# Fitting a minibinder to ThiS

Let's begin with a methionine. It sat on a strand of our target, the sulfur carrier protein ThiS, offering its flexible, oily side chain to two helices of an 88-residue minibinder. The structures and binding effects here were all computed, and only experiments could confirm them.

The target: MIRVNGKEFSWEEGMTVRRLLELKKYAYPRIMIKINGQFVRDENFDTTVIHDGDDVQCIHLMAGG

The starting binder: SDREFEDKVMNALADLIQAAKRGNRRLLARQASKLLRVAKRAARSGQKESARRIFNKFISLVSEGDDDDDEARILVRILRAIMRLVLQ

This is the structural model for those sequences.
């Protein structure tokens, strides 16, 4: 399990930031990502692996809702 | 280096946006002050253009949403004020 914005979320081996955004159906580029307090560049979404127990913050750039 | 400064600016912007979304005035003021210090450092280090580009990108992205969004309006005001003070 990982945490996404403070809520538990299913984790899978090899999950990248890109894969997480696909599962959450978040629109790019309206999202900033921090893993354990560290900003992740958009260009690294495909290669940044999320590990079990990671704390992920998905920060929406003022999209309604 | 340029990448290191860009990461610091992006991290400070993320914290500011998050504070605005939470509606916490004290936290928002703290994060705005942090972003101002980062912007001042960028200006002194020859990174003014890079920081300005990032700020303008965020203003554009935040402004694509609902104009009635109070959080978006205050964020734009903060970003523009910092640009006027230290990134001109």
């Amino acid at each position: 399990m990982i945490r996404v914005n403070g809520k538990e979320f299913s984790w899978e081996e090899g999950m990248t930031v890109r894969r997480l955004l696909e599962l959450k159906k978040y629109a790019y580029p309206r999202i900033m990502i921090k893993i354990n307090g560290q900003f992740v560049r958009d260009e690294n979404f495909d290669t940044t692996v999320i590990h079990d127990g990671d704390d992920v913050q998905c920060i929406h750039l003022m999209a309604g809702g | 280096s340029d990448r290191e400064f860009e990461d610091k600016v992006m991290n400070a912007l993320a914290d500011l946006i998050q504070a605005a979304k939470r509606g916490n005035r004290r936290l928002l003021a703290r994060q705005a002050s942090k972003l101002l210090r980062v912007a001042k450092r960028a200006a002194r280090s020859g990174q003014k253009e890079s920081a300005r580009r990032i700020f303008n990108k965020f203003i554009s992205l935040v402004s694509e949403g609902d104009d009635d969004d109070d959080e978006a309006r205050i964020l734009v005001r903060i970003l523009r004020a910092i640009m006027r003070l230290v990134l001109q």

That methionine, target M32, formed a hydrophobic surface with F39, I59 and L61, accompanied by the positive charges of R30, K34 and R41. Binder helices 1 and 3 covered this site. A script chose the swaps, making each trial from the running best. Swaps always refer to the binder.

## Trial 1: V62→I, A72→L, L75→F

V62, on helix 3, only grazed target L61, while A72 and L75, on helix 4, had no steady partner. Predicted binding was about the same, and the starting design remained the running best. L72 reached target M62 and binder A14 met target K34, but I62 still only grazed its neighbour and F75 found none. Extra contact brought no clear reward.

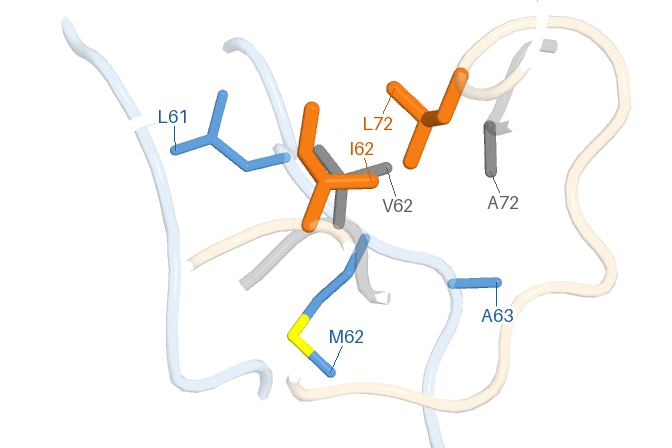
A72→L and V62→I near target L61, M62 and A63, with old side chains gray, new ones orange and target residues blue. Here and below, any dashes link polar atoms that lie close in one sampled model; only those that persist from model to model count as bonds in the text.

## Trial 2: R3→Q

R3, on helix 1, lay against target R41 and made a backbone hydrogen bond with it, bringing two positive charges close. The swap left predicted stability essentially unchanged and was set aside. Q3 kept the packing without the hydrogen bond, so relief from repulsion may have offset the lost bond.

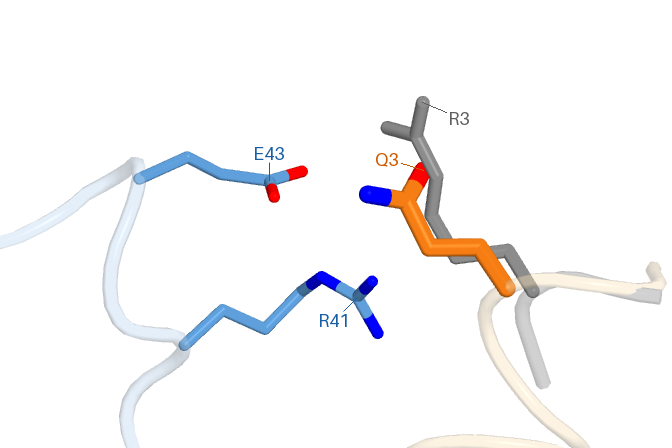
R3→Q beside target R41 and E43.

## Trial 3: E64→V, D69→N, L75→F

E64, on helix 3, formed a salt bridge with target R30; loop residue D69 and L75 had no lasting contacts. By the model, this variant was about as likely to bind, and the running best stood. The bridge disappeared, and V64 and N69 merely brushed target M62. Perhaps that charge pair was worth little.

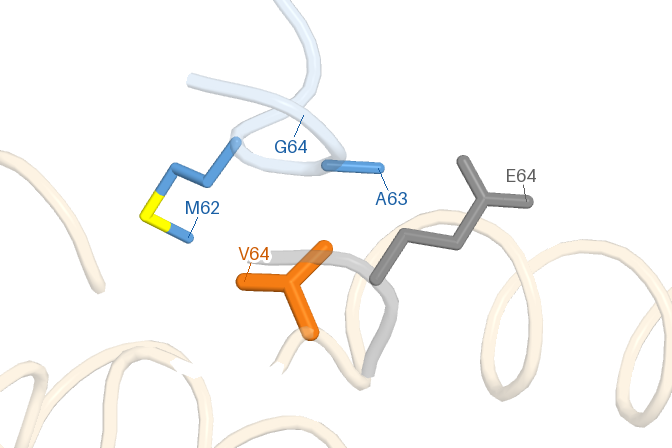
E64→V near target M62, A63 and G64, with the old binder laid onto the new pose.

## Trial 4: G65→V

Now consider G65, a loop residue just within reach of target M62. With valine there, the design was predicted to bind much as before and was not kept. V65 rested against target M62 and A63, and binder L61 met target R30. Any packing benefit may have been spent on fitting a branched residue where glycine had allowed freedom.

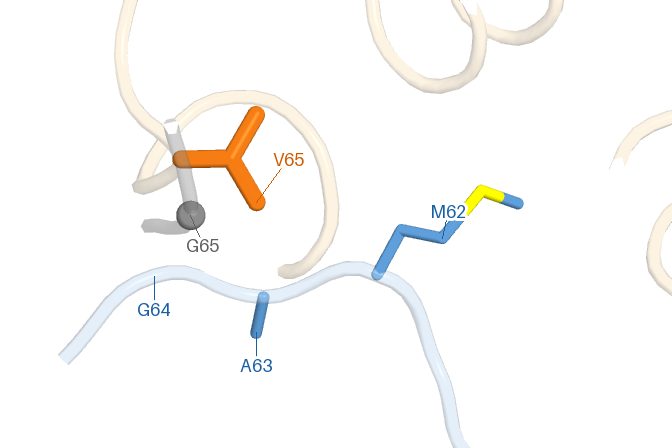
G65→V beside target M62, A63 and G64.

## Trial 5: M10→Y, Q18→S, D69→F

On helix 1, M10 touched target M32 and F39, while Q18 hydrogen-bonded to target Q57 and leaned on I59. Binder D69 had no regular partner. Predicted binding held level, so nothing was carried forward. Y10 kept methionine's partners, whereas S18 lost the bond and scarcely reached target I59. F69 met target M62 and binder I17 met target L61, so gains and losses possibly cancelled.

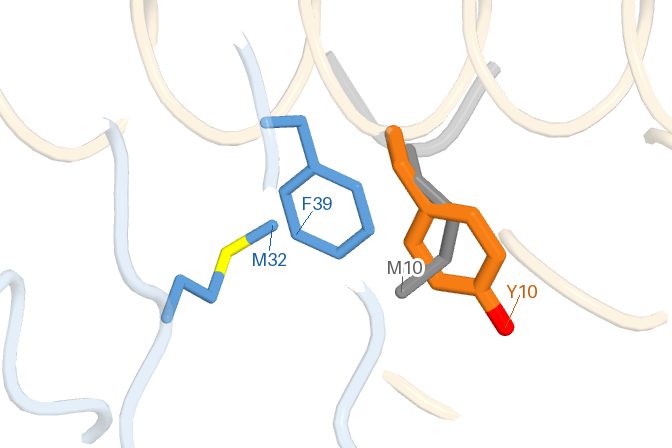
M10→Y with target M32 and F39.

## Trial 6: V62→A

This swap shortened the helix 3 valine that skimmed target L61. It was predicted neither to stabilize nor to destabilize the complex appreciably, and was dropped. A62 faintly touched target M62, and binder R3 lost its backbone hydrogen bond with target R41. The valine had probably contributed little.

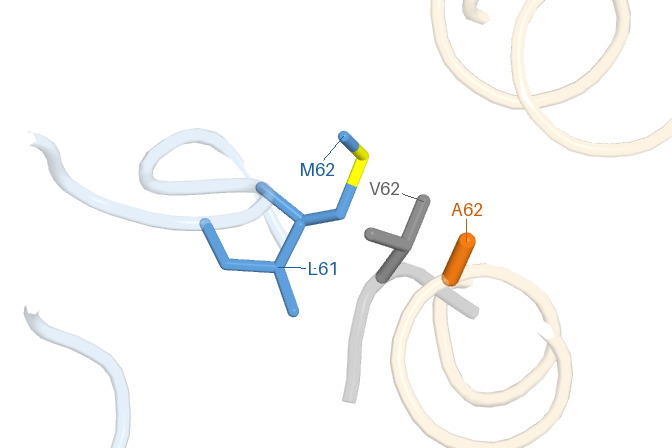
V62→A near target L61 and M62.

## Trial 7: I17→T, F58→L, G65→V

I17, on helix 1, rested on target I59; F58, on helix 3, covered target M32 and L61; and G65 grazed target M62. Predicted binding was about the same, leaving the running best in place. However, the model could not place this variant reliably, so we have no contacts to explain the result and little ground for calling these swaps harmless.

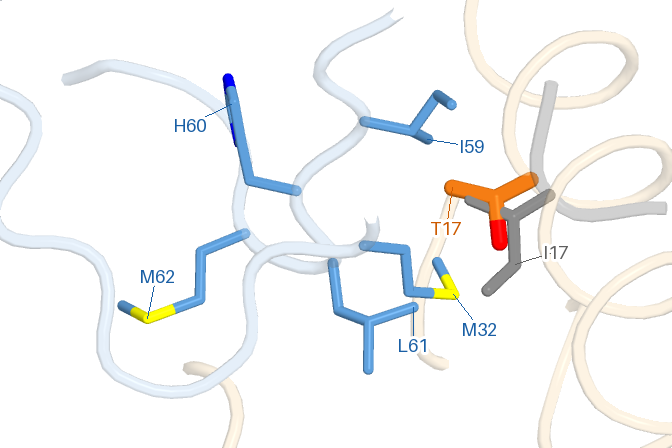
I17→T with target M32, I59, H60, L61 and M62.

## Trial 8: N11→Y

N11, on helix 1, hydrogen-bonded to target K34 and lay against F39. The tyrosine variant was predicted to bind more weakly and was discarded. No dependable arrangement of the complex emerged. One plausible reading is that the large ring did not fit where a compact polar group had met the lysine.

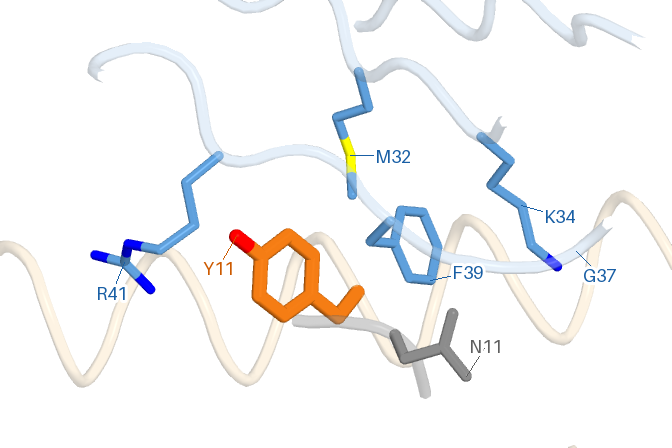
N11→Y among target M32, K34, F39 and R41.

## Trial 9: I17→V

Here the helix 1 isoleucine resting on target I59 was trimmed by a single carbon. The swap was predicted to stabilize the complex, and this became the running best. V17 still touched target I59, while binder L61 gained contact with target R30. A smaller hydrophobic side chain may have let the helices settle more comfortably. Because the swap came alone, we can give it the credit.

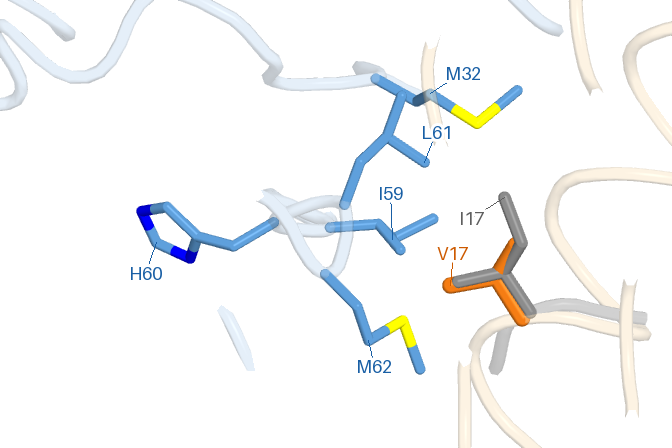
I17→V with target M32, I59, H60, L61 and M62.

## Trial 10: A14→L, A20→V, G65→R

On helix 1, A14 now sat against target M32 and K34, and A20 had no steady contact. Loop residue G65 brushed target M62. The variant was about equally likely to bind, by the model, and was not adopted. L14 added target F39 and I59 to its partners, and R65 lay along target M62. But binder N11 lost target F39, and binder V17 lost target I59. Leucine seemingly just took over its neighbours' contacts.

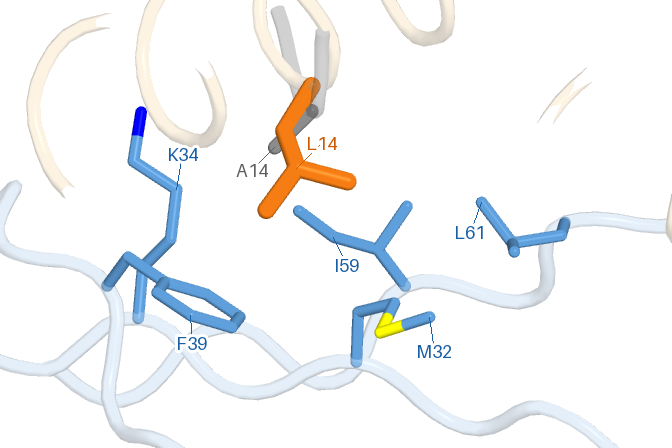
A14→L among target M32, K34, F39, I59 and L61.

## Trial 11: L13→K, E64→Q, L75→M

L13, on helix 1, lightly touched target M32, E64 paired with target R30, and L75 had no stable partner. This design was predicted to bind far worse and was rejected. Its position on the target was uncertain. Lysine is a reasonable suspect, since a charge beside a hydrophobic surface can be costly and trial 3 had tolerated losing the salt bridge. Still, no variant isolated it.

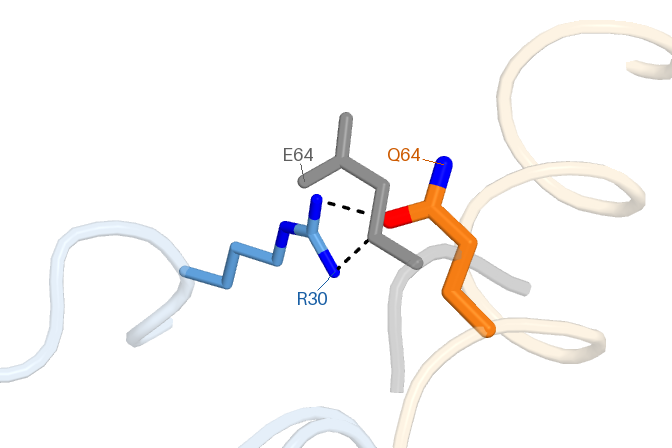
E64→Q with target R30.

## Trial 12: N11→S, V62→I, E64→R

In the running best, N11 touched target F39 without its earlier hydrogen bond, V62 grazed target M62, and E64 bridged to target R30. The variant was predicted to bind more tightly, and all three swaps were carried forward. S11 hydrogen-bonded to target K34, and I62 nestled against target L61. Those gains may have outweighed putting R64 near the like charge of target R30. We cannot divide the credit, and V62→I had already appeared in a neutral combination.

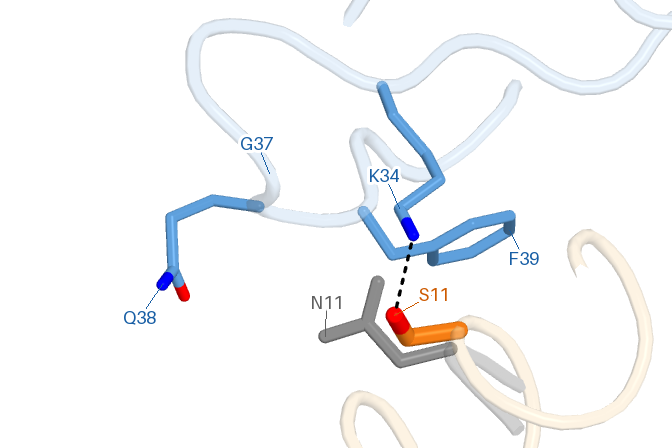
N11→S near target K34, G37, Q38 and F39.

## Trial 13: A14→Y

Back on helix 1, the methyl group of A14 sat against target M32. With tyrosine there, the design was far less likely to bind, by the model, and the running best stood. The prediction gave no trustworthy binding geometry. Leucine had been tolerated here alongside other swaps, so the longer, rigid ring probably exceeded the room available.

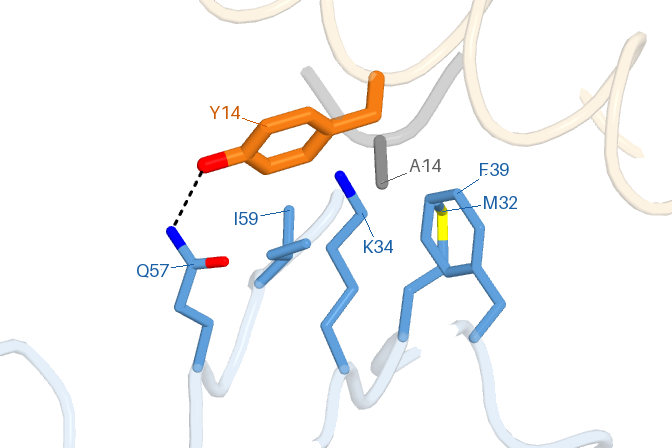
A14→Y among target M32, K34, F39, Q57 and I59.

## Trial 14: M10→F, E71→T

M10 now leaned on target F39, while E71, on helix 4, made no persistent contact. Together the swaps were predicted to destabilize the complex, and were not kept. F10 touched target M32 and F39, but binder K21 lost its packing with target H60, and binder L61 and R64 both parted from target R30. The binder may have shifted at a net cost, through either swap or both.

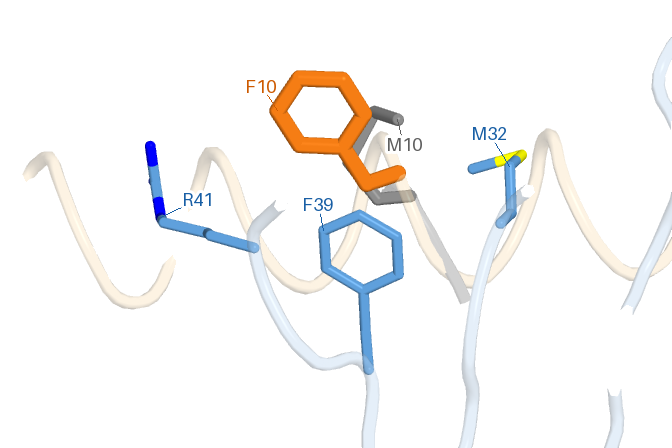
M10→F with target M32, F39 and R41.

## Trial 15: M10→F, K21→N, F58→Y

Again M10 started against target F39. K21, on helix 1, touched target H60 and hydrogen-bonded to its backbone, and F58 covered target M32 and L61. This combination was predicted to bind better and became the running best.

F10 lay against target F39 and R41, N21 kept the backbone bond and reached target M62, and Y58 retained phenylalanine's partners. Binder L13 and V17 also closed on target M32, and binder A14 on target F39, suggesting a snugger seat for helix 1. Notice that M10→F had now appeared in both a loss and a gain, so its companions apparently mattered.

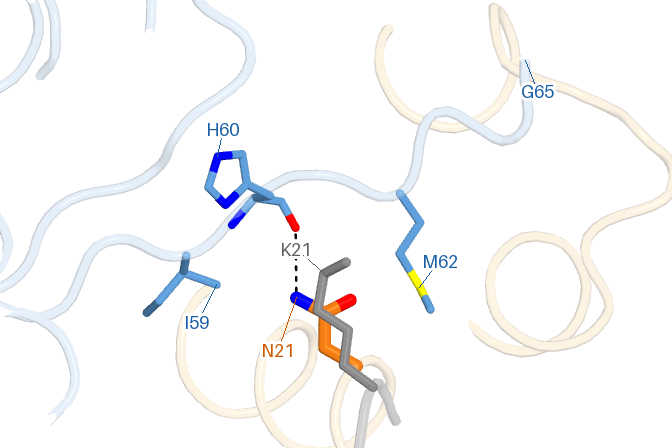
K21→N near target I59, H60, M62 and G65.

## Trial 16: F10→Y, A14→P, L75→N

F10 contacted target F39 and R41, A14 contacted target M32 and F39, and L75 just reached target M62. The variant was predicted to bind far more weakly and was discarded. The model could not settle on how it docked. Proline is the likeliest cause, because it lacks the backbone hydrogen-bond donor a helix needs, although the other swaps could have contributed.

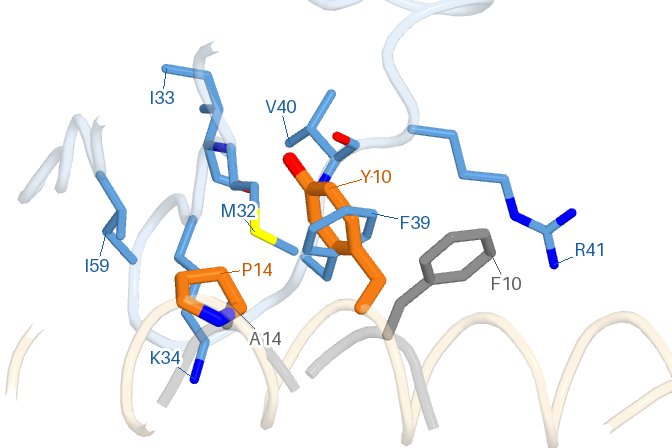
F10→Y and A14→P near target M32, K34, F39 and R41, with the variant laid onto the earlier design's pose.

## Trial 17: L13→I, A51→V

L13 now rested on target M32, while A51, on helix 3, had no steady target partner. By the model, the variant was more likely to bind, and it became the running best. I13 still touched target M32 and V51 gained no partner, so the contacts did not explain the improvement. Subtler packing within the binder is one possibility.

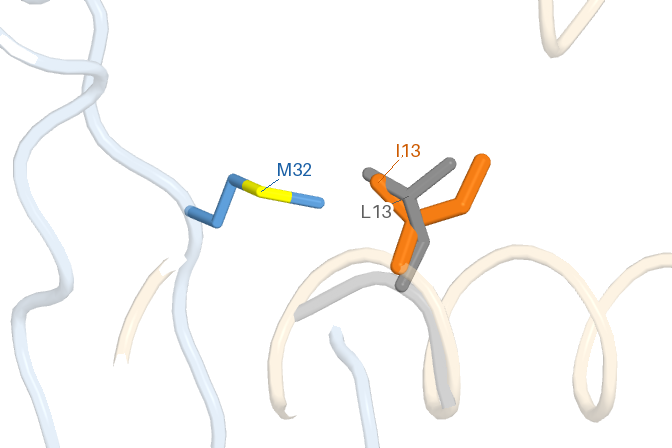
L13→I beside target M32.

## The overall best

The design from trial 17 was the overall best, predicted to bind far better than the start. It carried M10→F, N11→S, L13→I, I17→V, K21→N, A51→V, F58→Y, V62→I and E64→R.

Its sequence: SDREFEDKVFSAIADLVQAANRGNRRLLARQASKLLRVAKRAARSGQKESVRRIFNKYISLISRGDDDDDEARILVRILRAIMRLVLQ

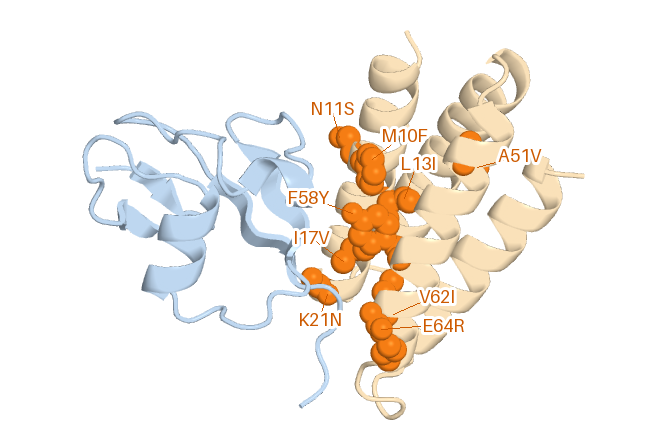
The whole final complex, with the target pale blue, the binder pale orange and side chains that differ from the start as orange spheres.

## What ThiS wants from a binder

So what should we take away? The predictions favored a closely fitted hydrophobic face on helix 1: aromatic F10 against target F39 and R41, aliphatic I13 and small A14 against target M32, and compact V17 against target I59 and L61. On helix 3, aromatic Y58 and aliphatic L61 and I62 extended the cover over target L61, while helix 4 met target M62 through E71, A72 and L75.

Around that face, the favored design offered complementary polar groups. Acidic E6 and D7 paired with target R41, D15 with target K34, and basic K57 with target D42, though none of these was varied. S11, Q18 and N21 supplied hydrogen bonds to target K34, Q57 and the H60 backbone, respectively. A salt bridge to target R30 appeared dispensable, and extra contacts from binder loop positions 65 and 69 brought no clear gain.

The predictions disfavored tyrosine at binder position 11 and especially at 14. Less certainly, since they came with other swaps, they also disfavored lysine at 13 and proline at 14. Above all, they favored an unbroken helix 1, with a small polar residue at 11 and compact nonpolar ones at 14 and 17.